Designing an antibody Fv against thioredoxin

A tryptophan sits just ahead of the active-site cysteines of this thioredoxin from Mycoplasmatota, offering a broad aromatic surface to a binder. All structures and binding effects here are computed, not measured, and may be mistaken.

Target sequence: MYKKLLKNELNNQHLNGKAIVAFRAVWCPPCQMIEPELKRLTEENEDINVFDFDVDQNIEFAREMGVSSIPSLFYYKNGSLINSTKGYMPAEELKKQLEK

Starting Fv: VH: EVQLVQSGAEVKEPGSSVKVSCKASGGNVRKDLISWVRQAPGQGLEWMGVILFKYSAANYAQKFQGRVTITADESTTTVYMELSSLRSDDTALYYCARVLDSGSLYFDDDDPELPWGQGTLVTVSS VL: AIRMTQSPSSLSASVGDRVTITCRASQSISIRLNWYQQKPGKAPKVLIYGASKLQSGVPSRFSGSGSGTDFTLTISRLQPEDFATYYCQQQYLSPYSFGGGTKVEIK

Binder residues carry the prefix VH or VL, and unprefixed residues belong to the target. Numbering is sequential along each chain. The site includes the loop around W27, the helix bearing P29, P30, Q32 and M33, and the loops V67–I70 and Y88–P90. Each design is made from and compared with the template, the best sequence so far.

Q: Are VH Y55→F, VH S104→N and VL Y96→Q together tolerated without loss of predicted affinity?

A: Yes, predicted affinity is about unchanged, and the template stays. In CDR-H2, the ring of VH F55 still lies against Y88 and P90, trading M89 for E93, which suggests the hydroxyl is dispensable. VH N104 remains peripheral. In CDR-L3, VL Q96 only grazes P29, where tyrosine packed. VL Y92 loses its backbone hydrogen bond with W27, while VL L93 reaches V26.

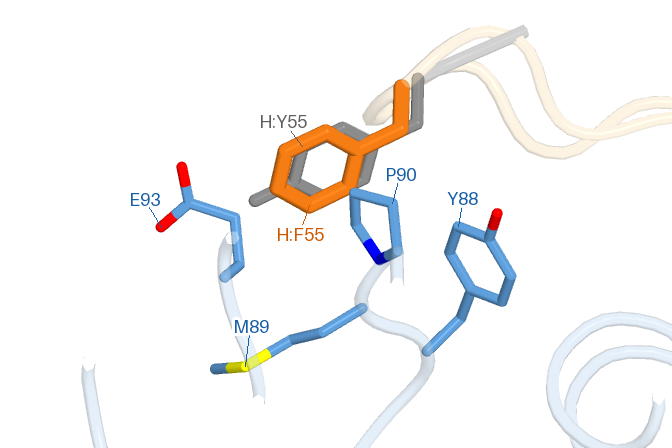
VH Y55→F beside Y88, M89, P90 and E93, with the old side chain gray, the new one orange and target residues blue. Only one of the repeated predictions is pictured each time, with dashes for its possible hydrogen bonds; the text follows the consensus of the predictions, so the two can differ.

Q: What is the expected binding outcome of VH A58→Y, VH G103→L and VL R32→Y?

A: Binding is likely much impaired, so none is kept. In CDR-H3, VH G103 made a backbone hydrogen bond with I70; leucine instead packs against S69 and I70. The pose shifts, and VH L105 loses W27, V67 and its backbone bond with S68. VL Y32 hydrogen-bonds to W27 and D56, and VH Y58 still only brushes M33. The new polar contacts apparently cannot repay the disturbance along the V67–I70 loop.

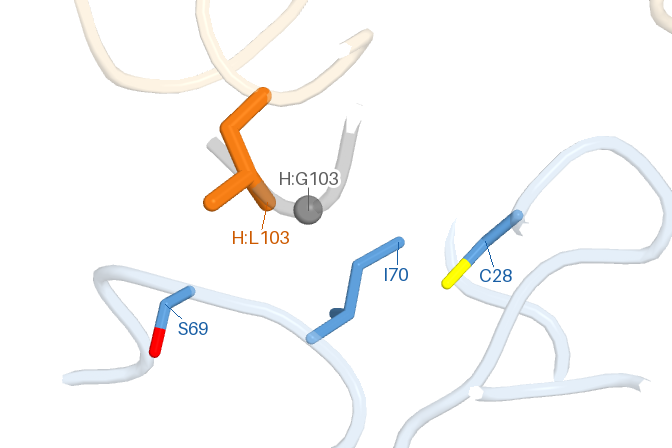
VH G103→L near C28, S69 and I70.

Q: Hypothetically, would VH A58→G make this binder worse or better?

A: Worse, by prediction, and alanine stays. Either residue makes only glancing contact with M33, so the contacts do not explain the loss. Glycine may loosen the end of CDR-H2.

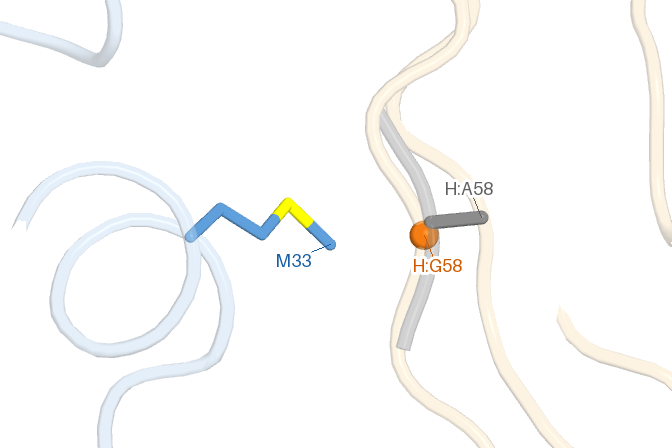
VH A58→G near M33.

Q: Does VL R32→G weaken the modelled interaction?

A: Yes, it weakens the modelled interaction and is dropped. The CDR-L1 arginine lies against W27, which glycine scarcely reaches. The pose shifts, bringing some new contacts but costing VH G103 its bond with I70 and VH A57 its contact with M33. A side chain that covers the indole seems useful here.

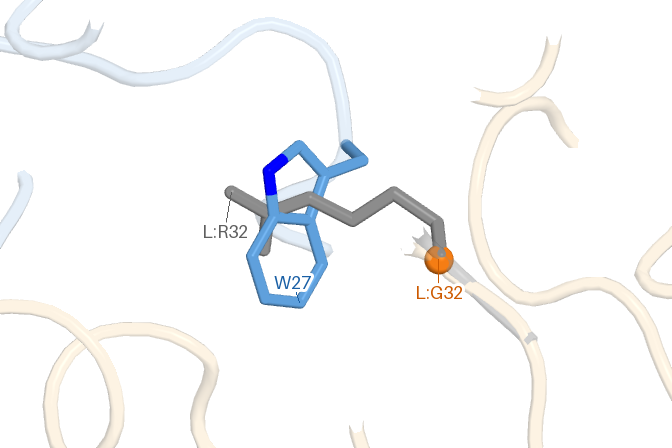
VL R32→G beside W27, with the old binder laid onto the new pose.

Q: Are VH L33→I, VH I51→L and VH G103→R tolerated without loss of predicted affinity?

A: No, much predicted affinity is lost, and the template stands. In CDR-H1, VH L33 covers P29 and P30, whereas isoleucine, branched nearer the backbone, reaches only P30. VH L51 loses a faint contact with M33. VH R103 keeps the backbone bond with I70 and packs on I70 and P30, but brings a charge to a nonpolar patch. Any of these changes could contribute.

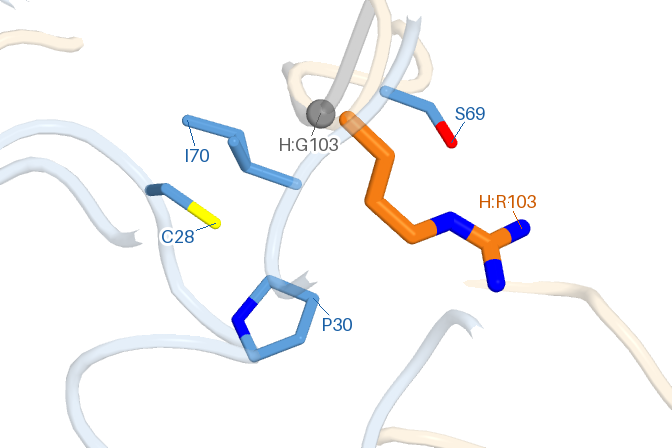
VH G103→R among C28, P30, S69 and I70.

Q: How is binding expected to respond to VH F53→M, VL R32→H and VL S94→L?

A: It is likely improved, and this design becomes the template. VL H32 keeps the packing on W27, now with a flat ring. VL L94 gives a backbone hydrogen bond to Q32, where serine had no lasting contact. VH position 53 stays off the target. The pose shifts, letting VH Y106 pack on W27 and V55 and hydrogen-bond to D56. This plausibly outweighs the loss of the VH G103 bond with I70 and of CDR-H2 packing on M33, though no single mutation can be credited.

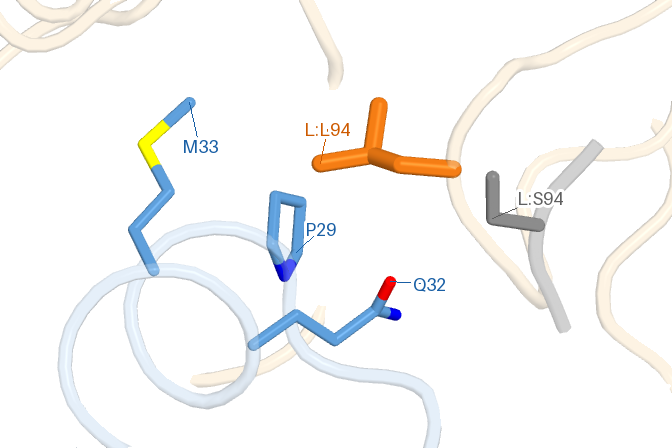
VL S94→L near P29, Q32 and M33.

Q: Would VH A57→S, VL Y92→L and VL Y96→D be predicted to make binding worse or better?

A: Worse, so the template is retained. VH S57 adds a hydrogen bond to its packing on Y88. However, VL L92 holds W27 without reaching V26 as tyrosine did, and VL D96 gives up P29. Shrinking both CDR-L3 aromatics probably strips useful cover from this nonpolar surface.

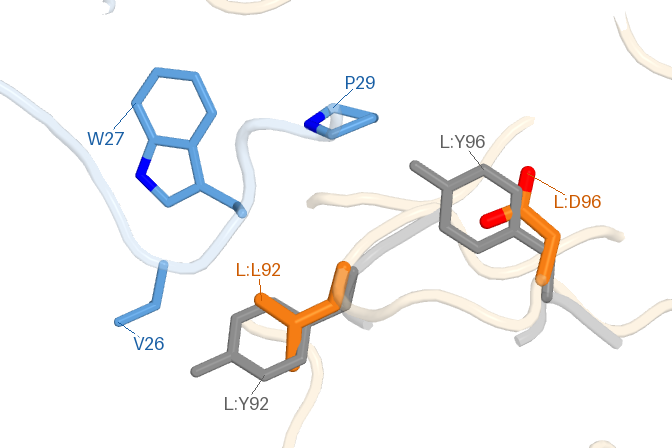
VL Y92→L and VL Y96→D near V26, W27 and P29.

Q: Do VH S102→G, VH G103→F and VL Y96→H weaken the computed interaction?

A: Yes, it is computed to weaken, and all are discarded. VH F103 packs on W27 and S68–I70, far more closely than glycine did. Yet VH G102 and VL H96 largely let go of W27 and P29, respectively, and VH Y106 loses V55, I59 and its bond to D56. The added ring may be displacing better interactions.

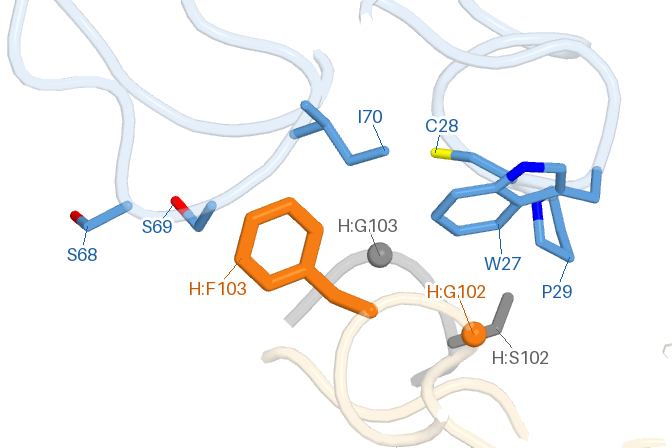
VH G103→F and VH S102→G near W27, C28, P29 and S68–I70.

Q: Is VH L33→Y tolerated without loss of predicted affinity?

A: No, predicted affinity falls sharply, and leucine stays. In this template leucine touches P29, P30 and M33, while tyrosine keeps only P30. Since this mutation comes alone, it points to a close fit on the helix that a long, rigid ring cannot reproduce.

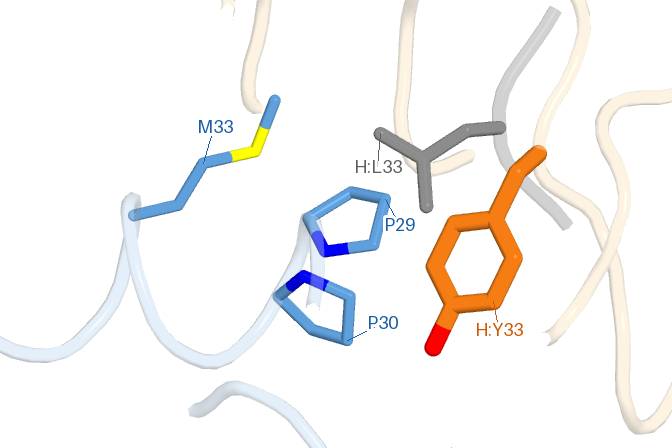
VH L33→Y beside P29, P30 and M33.

Q: What binding outcome is expected from VH Y55→M, VH S104→R and VL L94→Q?

A: Binding is likely far poorer than the template's, which is kept. VH Y55 spans Y88, M89, P90 and E93; methionine retains only Y88. VH R104 stays marginal, and VL Q94 keeps the backbone bond to Q32 while adding packing there. VH G103 regains its bond with I70, but VH Y106 leaves W27, V55 and D56. Lost contact by both tyrosines is a plausible cause.

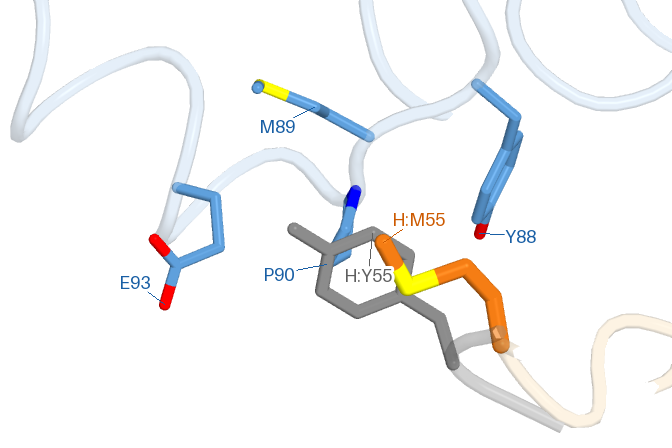
VH Y55→M beside Y88, M89, P90 and E93.

Q: Hypothetically, would VL Q91→G make the binder worse or better?

A: Better, by prediction, and the mutation joins the template. Both residues make only slight contact with W27, so the contacts offer no explanation. Removing the side chain might ease crowding in CDR-L3 or free its backbone.

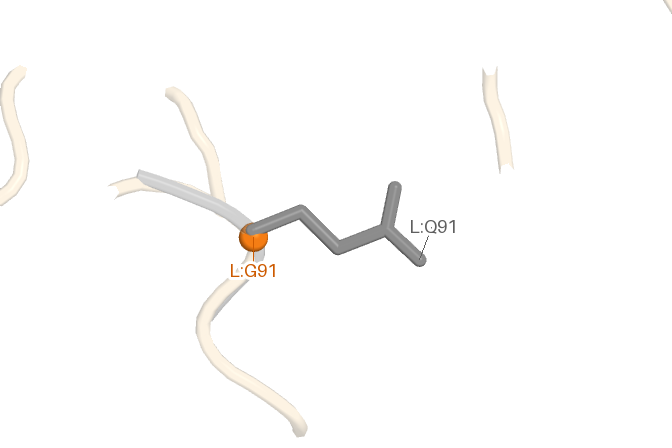
VL Q91→G, with no target residue close enough to be drawn.

Q: Do VH Y55→T, VH G103→T and VL L93→F weaken the modelled interaction?

A: Yes, the modelled interaction weakens, and none is adopted. VH T55, like methionine, reaches Y88 but misses M89, P90 and E93. VH T103 gains P30 and a backbone bond with I70, and VL F93 gains packing on V26 and Q32. Meanwhile VH L33 loses P30, VH L52 loses Y88 and VH Y106 loses W27. The result fits a preference for a ring at VH position 55, without isolating it.

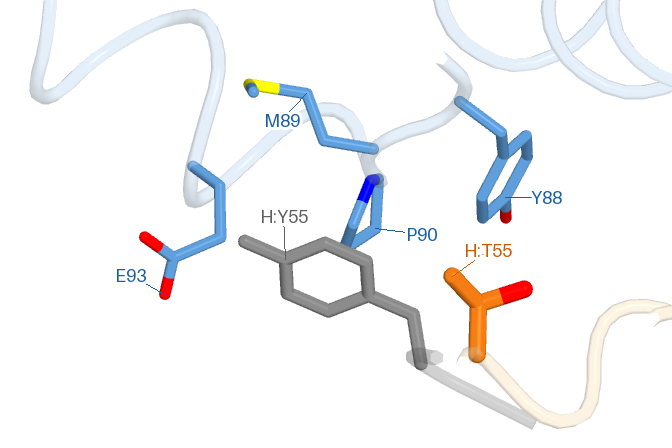
VH Y55→T beside Y88, M89, P90 and E93.

Q: Is VH G103→Y tolerated without loss of predicted affinity?

A: No, predicted affinity drops, and glycine remains. Glycine only skims W27, C28 and I70, whereas tyrosine packs along W27 through P30. In exchange, VH L33 loses P30, and VH Y106 loses V55 and its bond to D56. Leucine, arginine, phenylalanine and threonine here also appear in poorer designs, so glycine probably lets the surrounding residues settle against the target.

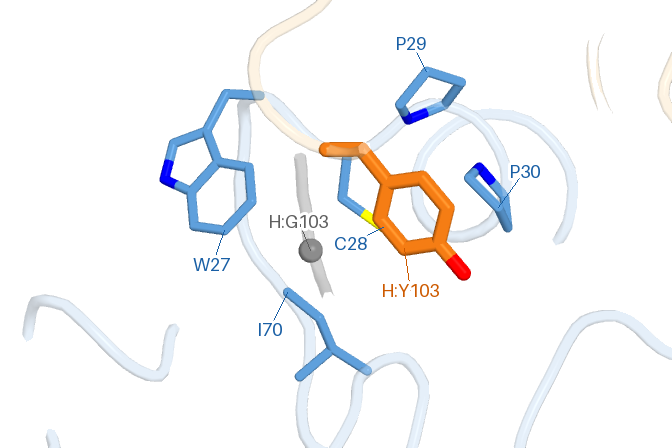
VH G103→Y near W27, C28, P29, P30 and I70.

Q: What is the expected effect on binding of VH R30→D, VH V50→I and VH A57→P?

A: Binding is likely improved, making this the new template. Isoleucine extends far enough to pack on M33, which valine only brushed. VH P57 keeps Y88, adds M33 and may stiffen CDR-H2. VH position 30 has no persistent target contact before or after. Nonpolar packing around the methionine is the likeliest explanation, though the mutations are not tested separately.

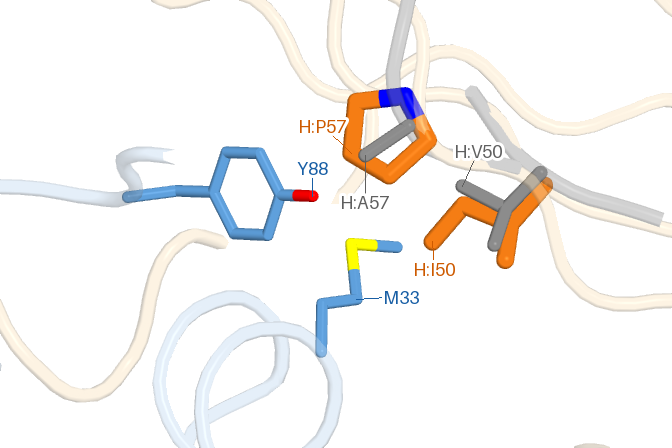
VH A57→P and VH V50→I near M33 and Y88.

Q: Would VH L33→R be predicted to make binding worse or better?

A: Worse, and leucine is retained. Arginine keeps P30 but loses P29, just as isoleucine and tyrosine did. VH D101 picks up P29, while VH S102 comes off W27. Leucine's particular shape seems to suit the paired prolines, whose rings offer nothing to a charge.

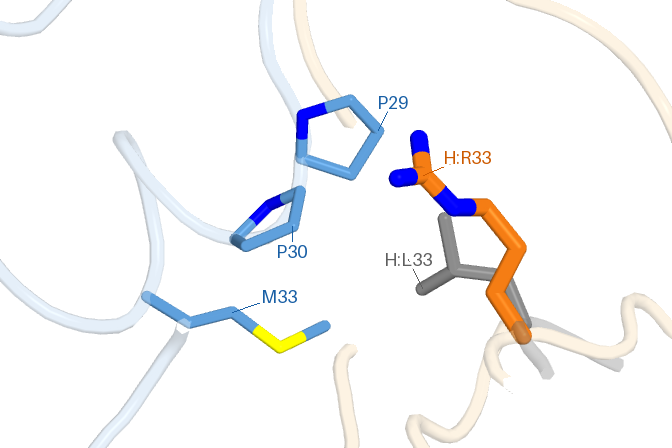
VH L33→R beside P29, P30 and M33.

Q: Do VH I50→T, VL Y92→S and VL Y96→N weaken the computed interaction?

A: Yes, the computed interaction is weaker, so the template holds. VH T50 gives up close packing on M33. VL S92 still touches W27 and hydrogen-bonds to its backbone, but loses V26 and the bond to Q32. VL N96 loses what was only light contact with W27 and P29. Smaller polar residues seem a poor exchange on this surface, even with VL L93 moving onto V26 and W27.

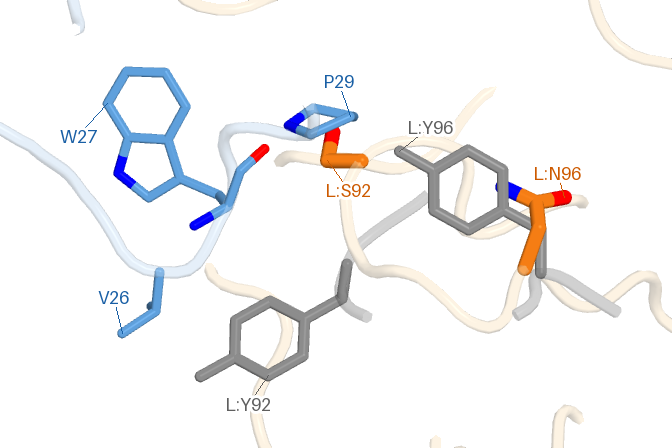
VL Y92→S and VL Y96→N near V26, W27 and P29.

Q: Is VH F107→G tolerated without loss of predicted affinity?

A: Yes, predicted affinity is about the same, though the template keeps phenylalanine. The ring packs along V67–I70, and glycine makes no stable contact. VH L105 then takes over V67, S68 and I70, which probably compensates. This loop appears to accept hydrophobic cover from either position.

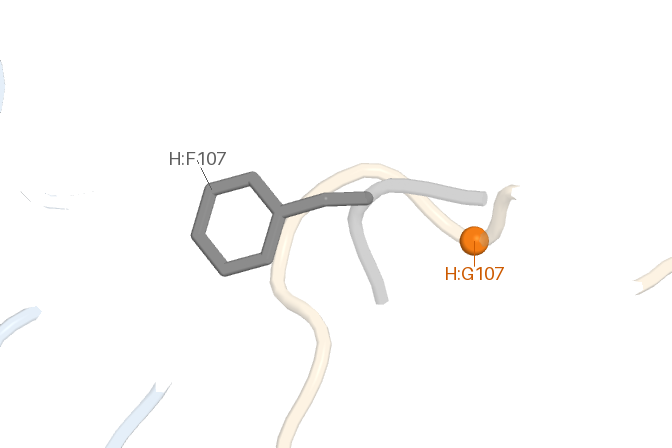
VH F107→G, with the old binder laid onto the new pose and no target residue close enough to be drawn.

Q: What is the expected binding outcome of VL Y92→F?

A: It is likely comparable to the template, and tyrosine stays. Phenylalanine preserves the packing on V26 and W27 and the backbone bond to Q32. Leucine and serine both missed V26, so the ring seems to matter more than its hydroxyl.

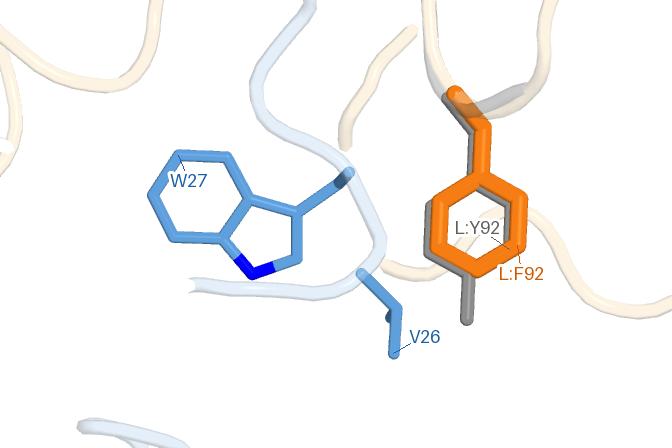
VL Y92→F beside V26 and W27.

The best design carries VH R30→D, V50→I, F53→M and A57→P, together with VL R32→H, Q91→G and S94→L. It is predicted to bind far better than the starting Fv, with a confidently modelled interface.

Final Fv: VH: EVQLVQSGAEVKEPGSSVKVSCKASGGNVDKDLISWVRQAPGQGLEWMGIILMKYSPANYAQKFQGRVTITADESTTTVYMELSSLRSDDTALYYCARVLDSGSLYFDDDDPELPWGQGTLVTVSS VL: AIRMTQSPSSLSASVGDRVTITCRASQSISIHLNWYQQKPGKAPKVLIYGASKLQSGVPSRFSGSGSGTDFTLTISRLQPEDFATYYCQQGYLLPYSFGGGTKVEIK

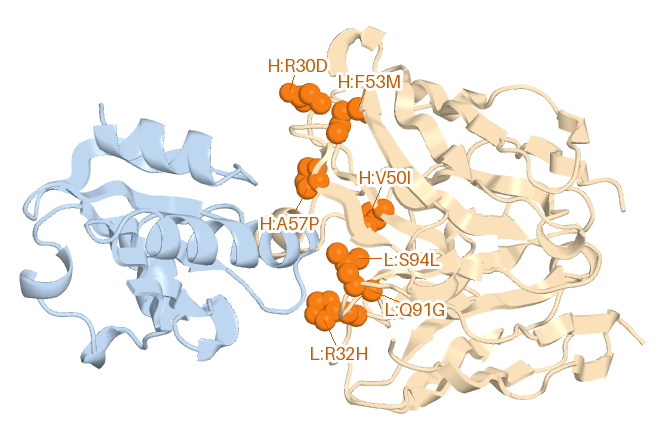
The whole final complex, with the target pale blue, the binder pale orange and side chains that differ from the start as orange spheres.

The predictions favor a binder that surrounds W27 with rings: VL H32, tyrosine or phenylalanine at VL position 92, and VH Y106, which also hydrogen-bonds to D56. On the neighboring helix they favor compact nonpolar residues, with VH L33 on P29 and P30, VH I50 and VH P57 on M33, and VL L94 on P29 and Q32. The Y88–P90 loop appears to want an aromatic at VH position 55, and V67–I70 a hydrophobe from VH F107 or VH L105.

They also favor glycine at VH position 103 and VL position 91, but not at VH position 58 or VL position 32. The changes to avoid are replacing VH L33, adding bulk at VH position 103, and shrinking the rings at VH position 55 or VL position 92, although those smaller residues are seen only alongside other mutations. A new contact is of doubtful value if it displaces the packing already around W27 and the prolines.